# Shaping a minibinder against the thioesterase PaaI

Our target is the hydroxyphenylacetyl-CoA thioesterase PaaI from Corynebacterium: MQGVAETEEFRRVREMFAKDACSAMMGMKLTGITAETASGEMLIRPDMCNGFGSAQGGMLFTFADSIFAAMANAAGKTAVAAFCSIHYARPAFQGEIVTATAKLQEAYGKNGIVDVTVKNPAGKTVAEFRGTFRQIDSR

We start from this 84-residue minibinder: MEEEVRKAMEEFKKAHPNLTDEEYELLKNSVIGRLQWAMSEGDAESLESFIKYLENLLGGLGPEYRELRKDVIAALKEELAKLQ

Backbone model:
Amino acid sequence: MQGVAETEEFRRVREMFAKDACSAMMGMKLTGITAETASGEMLIRPDMCNGFGSAQGGMLFTFADSIFAAMANAAGKTAVAAFCSIHYARPAFQGEIVTATAKLQEAYGKNGIVDVTVKNPAGKTVAEFRGTFRQIDSR
Amino acid sequence: MEEEVRKAMEEFKKAHPNLTDEEYELLKNSVIGRLQWAMSEGDAESLESFIKYLENLLGGLGPEYRELRKDVIAALKEELAKLQ
Repeated sequence: MQGVAETEEFRRVREMFAKDACSAMMGMKLTGITAETASGEMLIRPDMCNGFGSAQGGMLFTFADSIFAAMANAAGKTAVAAFCSIHYARPAFQGEIVTATAKLQEAYGKNGIVDVTVKNPAGKTVAEFRGTFRQIDSR
Repeated sequence: MEEEVRKAMEEFKKAHPNLTDEEYELLKNSVIGRLQWAMSEGDAESLESFIKYLENLLGGLGPEYRELRKDVIAALKEELAKLQ
């Protein structure tokens, strides 16, 4: 549960996330944001799964990427992804609500590094995601 | 434990005739996969999470399946108790 004071930047990020058609389509929820963290959750639906009943890796990537993007934009400037990677440690199965916790690891100049951990309901790591972002000049 | 859960899923299928074979197979595979991974982890949190999921899933079965549901959940709870 986020409980930090809401800044204009954090409010803007929540609004950006709420307007994101991809996040809406996938049922992602942004559950918290601070200066250095972001969190979210997503239900694993049947239409996200392979025939083995586990979520397609691309679905988990998109979820982690979305929470990464929320973190990357928390400083008030528009940021774009420069590089993203993901390691899949465990499956996520139909019916599970997975959580993502993003942490800002480093900010330097216009660049930053964010780690996102995706966990299953038992608290076990499903995926570890690292993204780098670059802030872009507004018009 | 896997065989007991598989038998419970067979009864689930009978109770839900509107599920297509594809829908049932996906659900069954996910239930069995969750069980297998929970057992592989070997800790209480993983097994407890699976038990809660299975209780909710099987809670929709009709009264004639109540004893099967109770038996499989009880067996899982006995295993959980060994980890706590």

The site consists mostly of target loops, and the binder's second helix lies across them. Binder Leu26 rests against target Pro46, Gly51 and Gly53, while binder Asn29 hydrogen-bonds to the Gly51 backbone and touches target Phe52. Binder Ser30, Arg34 and Trp37 gather around target Phe93. Salt bridges join binder Arg34, Glu41 and Asp43 to target Glu96, Arg90 and Lys124, respectively.

Keep in mind that every structure and binding outcome here is a computed prediction, with no measurement behind it.

## S30L

The S30L variant is compared with the starting design, and its predicted binding is worse. Binder Ser30 sits against target Gly53 and Phe93, and with leucine there, the binder cannot be placed reliably. A larger side chain probably crowds this close approach, so we keep serine.

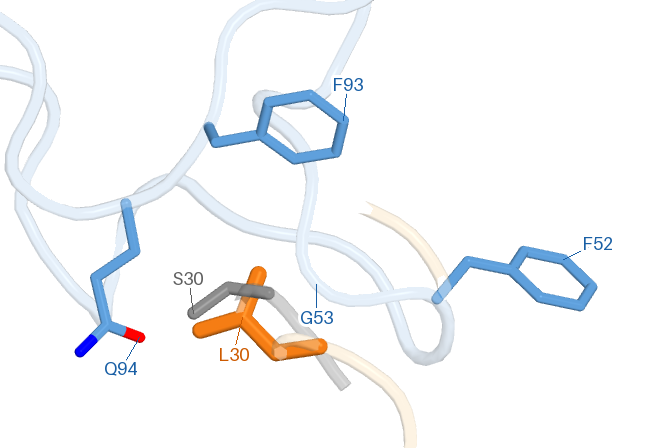
S30L beside target Phe52, Gly53, Phe93 and Gln94, with the old side chain gray, the new one orange and target residues blue. Dashes in these pictures mark polar contacts in a single prediction; the text goes by what most predictions agree on, which may be fewer bonds.

## W37A

Between the starting design and W37A, the better predicted binder is the starting design. Binder Trp37 lies against target Pro91 and Phe93, whereas the alanine variant has no dependable pose. A methyl group presumably cannot replace the broad surface that tryptophan offers those rings.

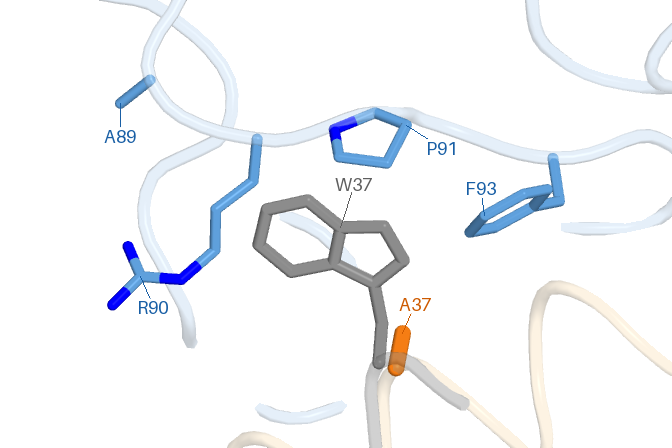
W37A with target Arg90, Pro91 and Phe93.

## R34P/V72I

R34P/V72I is expected to leave the binder less able to bind. Binder Arg34 touches target Phe93, pairs with Glu96 and hydrogen-bonds to the Gln94 backbone, while Val72, in the binder's fourth helix, makes no lasting target contact. The variant's placement is uncertain. Proline may disrupt the second helix, but we cannot separate the two mutations.

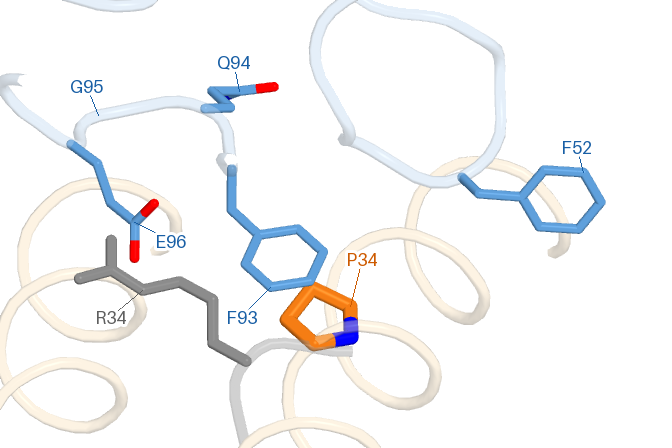
R34P near target Phe93, Gln94 and Glu96.

## G33Q

With G33Q, modelled binding appears essentially unaffected. Gly33, in the binder's second helix, only grazes target Phe93. Glutamine reaches both Phe52 and Phe93 and hydrogen-bonds to the Phe52 backbone. Those added contacts bring no clear benefit, so we stay with the starting design.

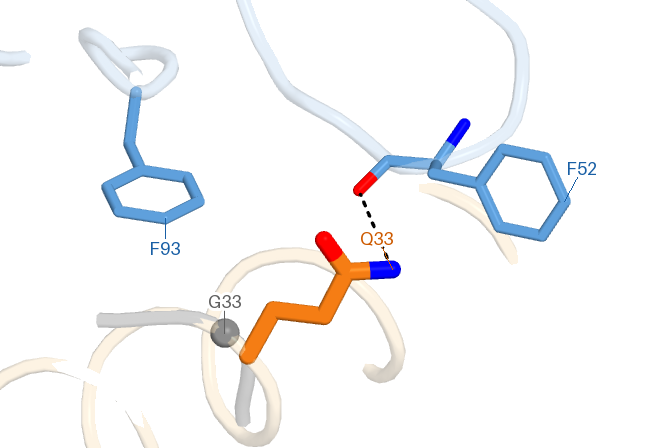
G33Q beside target Phe52 and Phe93.

## R34M

Set against the starting design, R34M is predicted to bind better. Methionine gives up the salt bridge to target Glu96 and the hydrogen bond to Gln94, yet still rests against Phe93 and Glu96. Binder Tyr53 also gains contact with target Gly95. A flexible, nonpolar side chain may suit the aromatic ring of Phe93 better than a charged one does. We carry R34M forward.

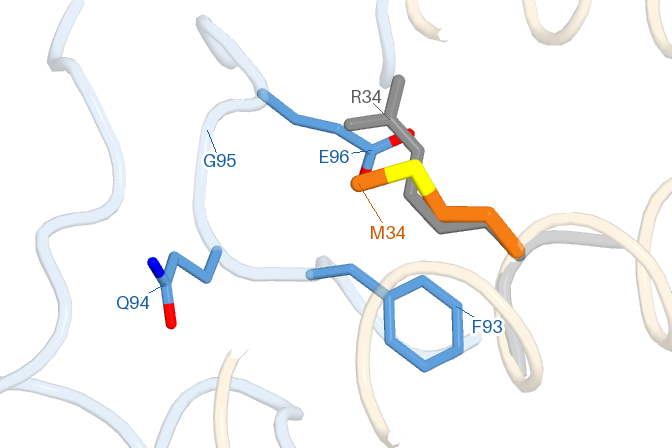
R34M with target Phe93, Gln94, Gly95 and Glu96.

## K13R/W37E

Of the best design so far and its K13R/W37E variant, the former is by far the better predicted binder. Lys13, in the binder's first helix, has no persistent target contact, while Trp37 covers target Pro91 and Phe93. No trustworthy pose emerges for the variant. A carboxylate against those nonpolar rings is a plausible problem, though neither mutation is tested alone.

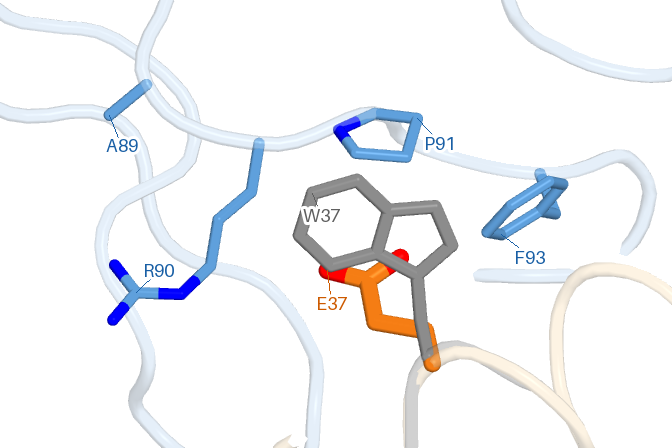
W37E laid onto the earlier design's pose, near target Arg90, Pro91 and Phe93.

## W37Q/A44V

W37Q/A44V is predicted to leave the binder much less able to bind. Glutamine removes the aromatic surface facing target Pro91 and Phe93, and valine replaces a binder loop residue that has no regular contact with the target. The binder's position becomes uncertain. We might suspect the loss of tryptophan, but this pair alone cannot establish that.

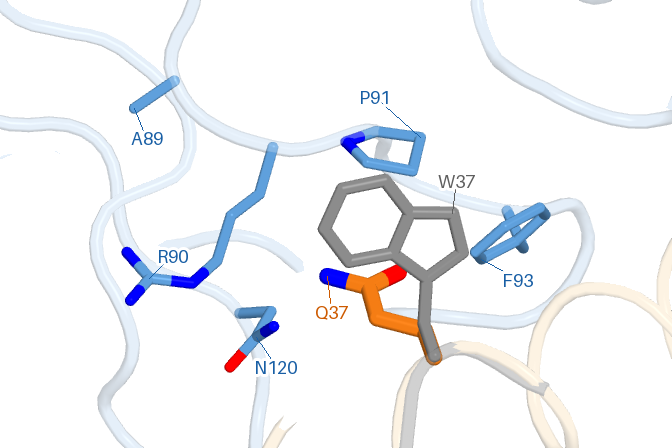
W37Q superimposed on the earlier design's pose, with target Arg90, Pro91, Phe93 and Asn120.

## E45L/S46A

In the presence of E45L/S46A, computed binding is greatly diminished. Both binder loop residues sit at the rim of the interface: Glu45 brushes target Ala122, and Ser46 brushes Ala122 and Lys124. Such light contacts do not explain the large setback, and the variant gives no reliable pose to inspect. Perhaps these polar residues help maintain the loop's shape.

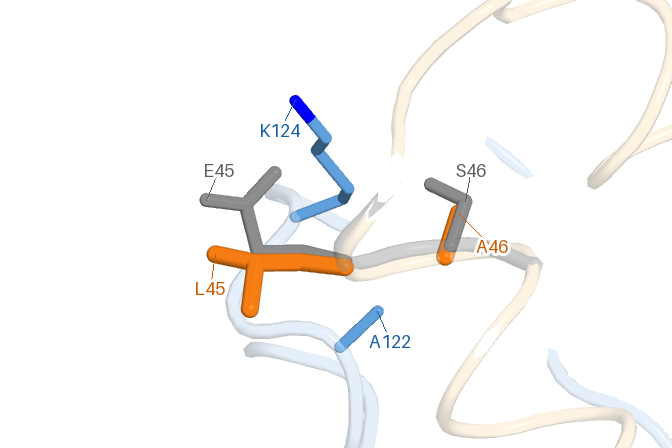
E45L/S46A laid onto the earlier design's pose, beside target Ala122 and Lys124.

## W37Q

W37Q alone is compared with the best design so far, and its predicted binding is far worse. Where tryptophan meets target Pro91 and Phe93, glutamine yields no convincing arrangement. So in this background, W37Q is enough for a large loss without A44V, probably because the ring contacts go missing.

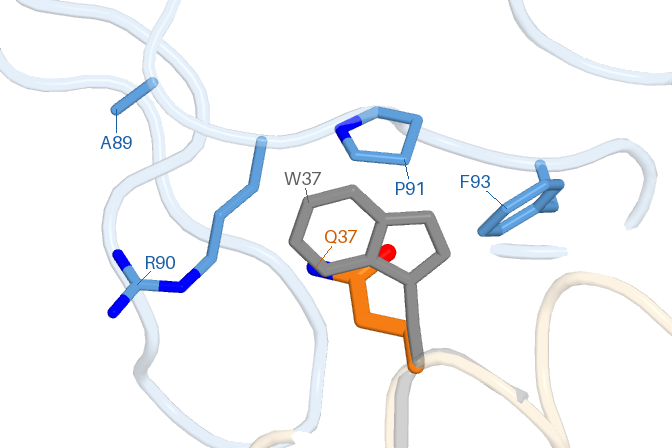
W37Q overlaid on the earlier design's pose, near target Arg90, Pro91 and Phe93.

## M34L

Between M34L and the best design so far, predictions strongly favor the existing design. Binder Met34 lies against target Phe93 and Glu96, and the leucine variant cannot be positioned with confidence. Both side chains are nonpolar, so shape seems to matter: branched leucine may not fit where slender methionine does.

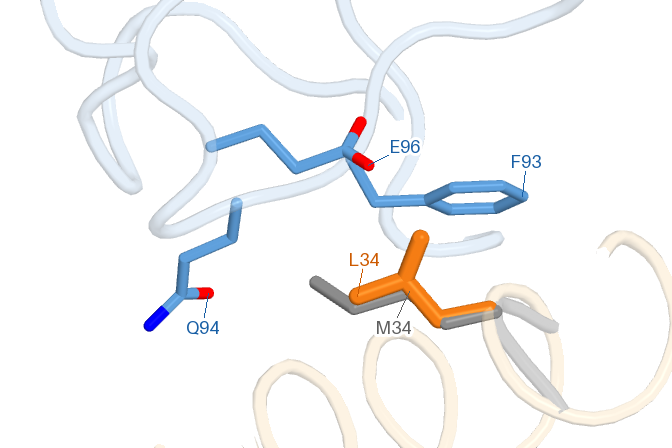
M34L laid onto the earlier design's pose, with target Phe93, Gln94 and Glu96.

## S30H

S30H is expected to make the binder far less able to bind. In the best design so far, Ser30 hydrogen-bonds to the backbone of target Gly53 and nestles against Gly53 and Gln94. Histidine leaves the pose unresolved, as leucine does. Together, they suggest there is room here only for a small side chain.

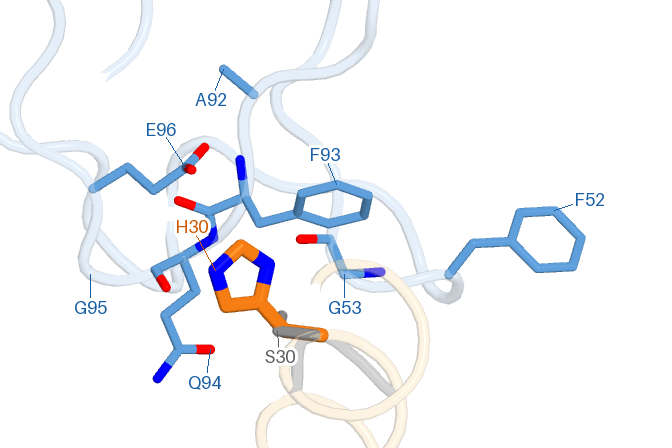
S30H overlaid on the earlier design's pose, near target Phe52, Gly53, Phe93 and Gln94.

## W37Q/D43E

With W37Q/D43E, predicted binding is greatly enhanced. The binder shifts on the target. Its Gln37 lies against target Arg90 and Pro91, where tryptophan lay against Pro91 and Phe93. In the binder loop, Glu43 preserves aspartate's salt bridge to target Lys124.

The changes extend across the interface. Binder Leu57 gains contact with target Ala122, binder Leu61 meets target Glu96, and binder Gly60 forms a backbone-to-backbone hydrogen bond with target Ile97. In exchange, binder Met34, Ser49 and Tyr53 lose their contacts with target Glu96, Ala122 and Gly95, respectively.

Remember that W37Q alone is a large predicted loss, so D43E makes the difference when glutamine is present. Glutamate's extra methylene may let the salt bridge hold in a new pose that suits Gln37. We have not seen D43E alone, however, and we carry both mutations forward with R34M.

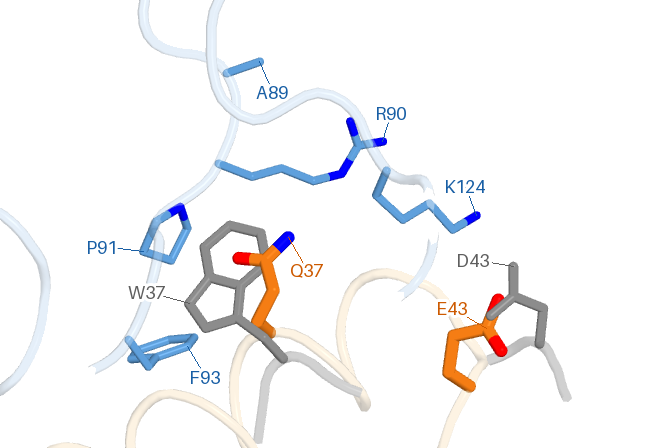
W37Q/D43E with target Arg90, Pro91, Phe93 and Lys124.

## L61Y

Weighed against this new best design, L61Y is predicted to bind worse. At this binder loop position, leucine and tyrosine both contact target Gly95 and Glu96. Elsewhere, binder Leu57 reaches target Pro121 and binder Arg69 hydrogen-bonds to the target's Gln94 backbone, but binder Ser30 loses its hydrogen bond to Gly53. The larger ring may nudge the binder out of place, although the contacts do not settle the cause. Leucine stays.

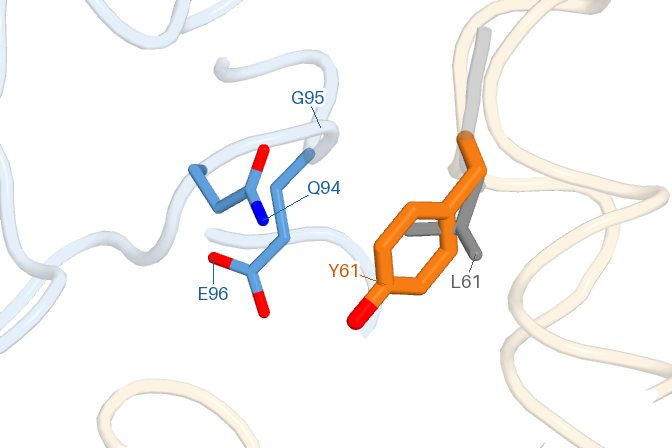
L61Y beside target Gln94, Gly95 and Glu96.

## L27R

Of the best design so far and L27R, neither is clearly the better predicted binder. Leucine and arginine alike, on the binder's second helix, only skim target Gln94. Binder Tyr65 gains contact with Gln94, without evident advantage. This position seems peripheral, and we retain leucine.

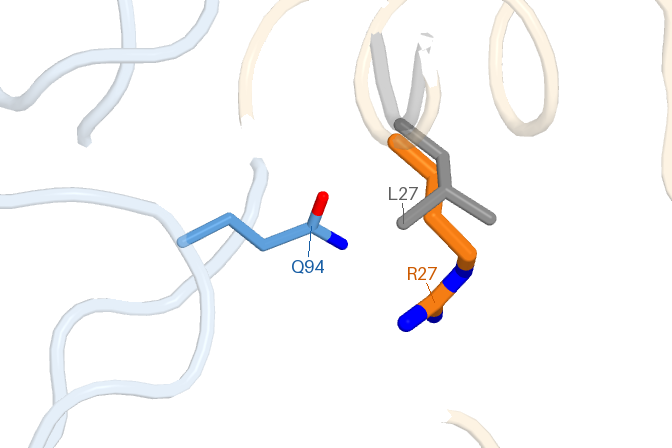
L27R near target Gln94.

## L26E

L26E is expected to leave the binder less able to bind. Binder Leu26 fits against target Pro46, Cys49, Gly53 and Gln94. Glutamate contacts only Gly51, and the hydrogen bond from binder Ser30 to target Gly53 disappears. A charged side chain probably makes a poor substitute for leucine's nonpolar packing, so Leu26 remains.

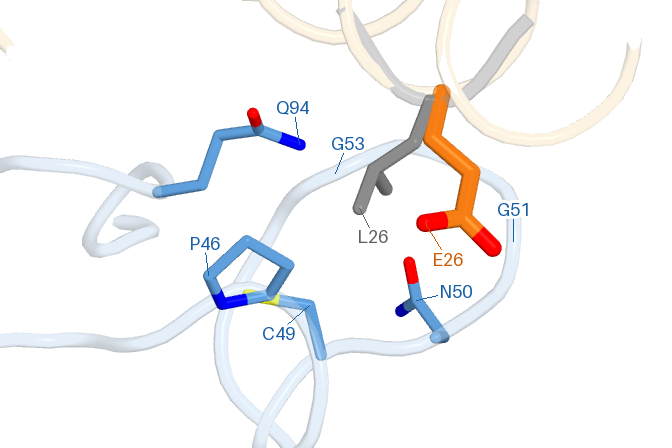
L26E among target Pro46, Cys49, Gly51, Gly53 and Gln94.

## L27F

With L27F, modelled binding appears about the same. Phenylalanine, like leucine, makes only glancing contact with target Gln94. Binder Gln37 gains target Phe93, binder Tyr65 trades target Pro46 for Gln94, and binder Ser30 loses its hydrogen bond to Gly53. Losing that bond therefore need not weaken predicted binding. The best design so far stays as it is.

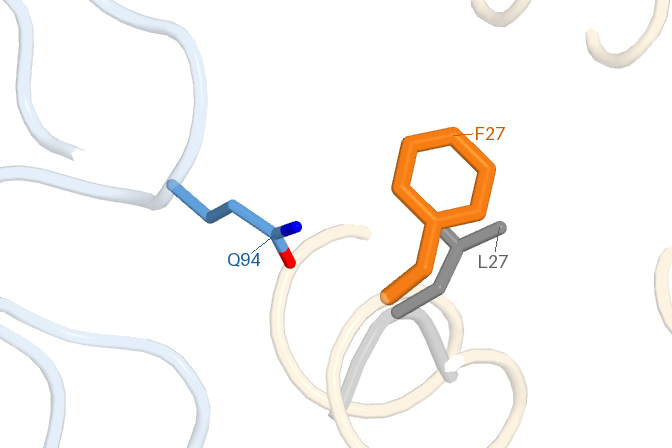
L27F near target Gln94.

## The resulting design and what the target favors

The best design overall carries R34M/W37Q/D43E and is predicted to bind far better than the start, with a confidently modelled interface: MEEEVRKAMEEFKKAHPNLTDEEYELLKNSVIGMLQQAMSEGEAESLESFIKYLENLLGGLGPEYRELRKDVIAALKEELAKLQ

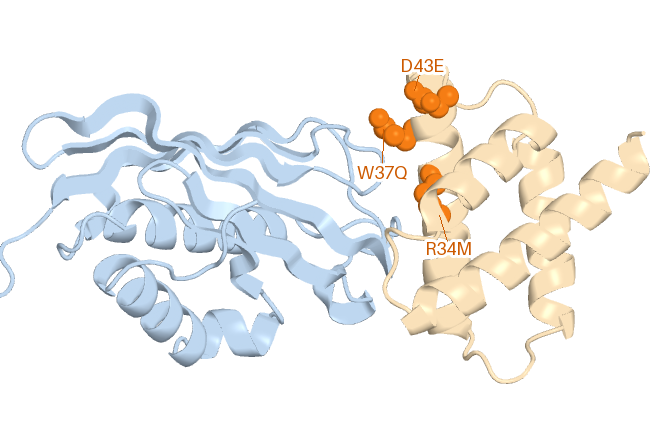
The whole final complex, with the target pale blue, the binder pale orange and the side chains changed by R34M/W37Q/D43E as orange spheres.

So what does this target want? Along the binder's second helix, the predictions favor nonpolar Leu26 against target Pro46 and Cys49, small Ser30 against Gly53, and flexible Met34 against Phe93. At binder positions 37 and 43, they favor glutamine and glutamate together, the first beside target Arg90 and Pro91 and the second paired with Lys124. With Asp43, tryptophan is preferred to every replacement tried at 37.

The modelled interface also uses binder Asn29 at the target's Gly51 backbone and binder Glu41 at target Arg90. Binder Gly60 and Gly62 make backbone hydrogen bonds to the target strand at Ile97 and Gly95, while binder Leu57 covers target Ala122 and binder Tyr65 covers Leu43, Pro46 and Gly95. These positions are untested by mutation. At binder position 61, facing the same strand, leucine is favored over tyrosine, whereas position 27 accepts arginine or phenylalanine with little predicted change.

The predictions argue against bulk at binder position 30, negative charge at 26 and leucine at 34. Proline at 34 and the loss of polar side chains at 45 and 46 also look risky, though that evidence comes from paired mutations. Above all, they favor judging a residue in its context, since the same glutamine at 37 appears in both a large predicted loss and the best design.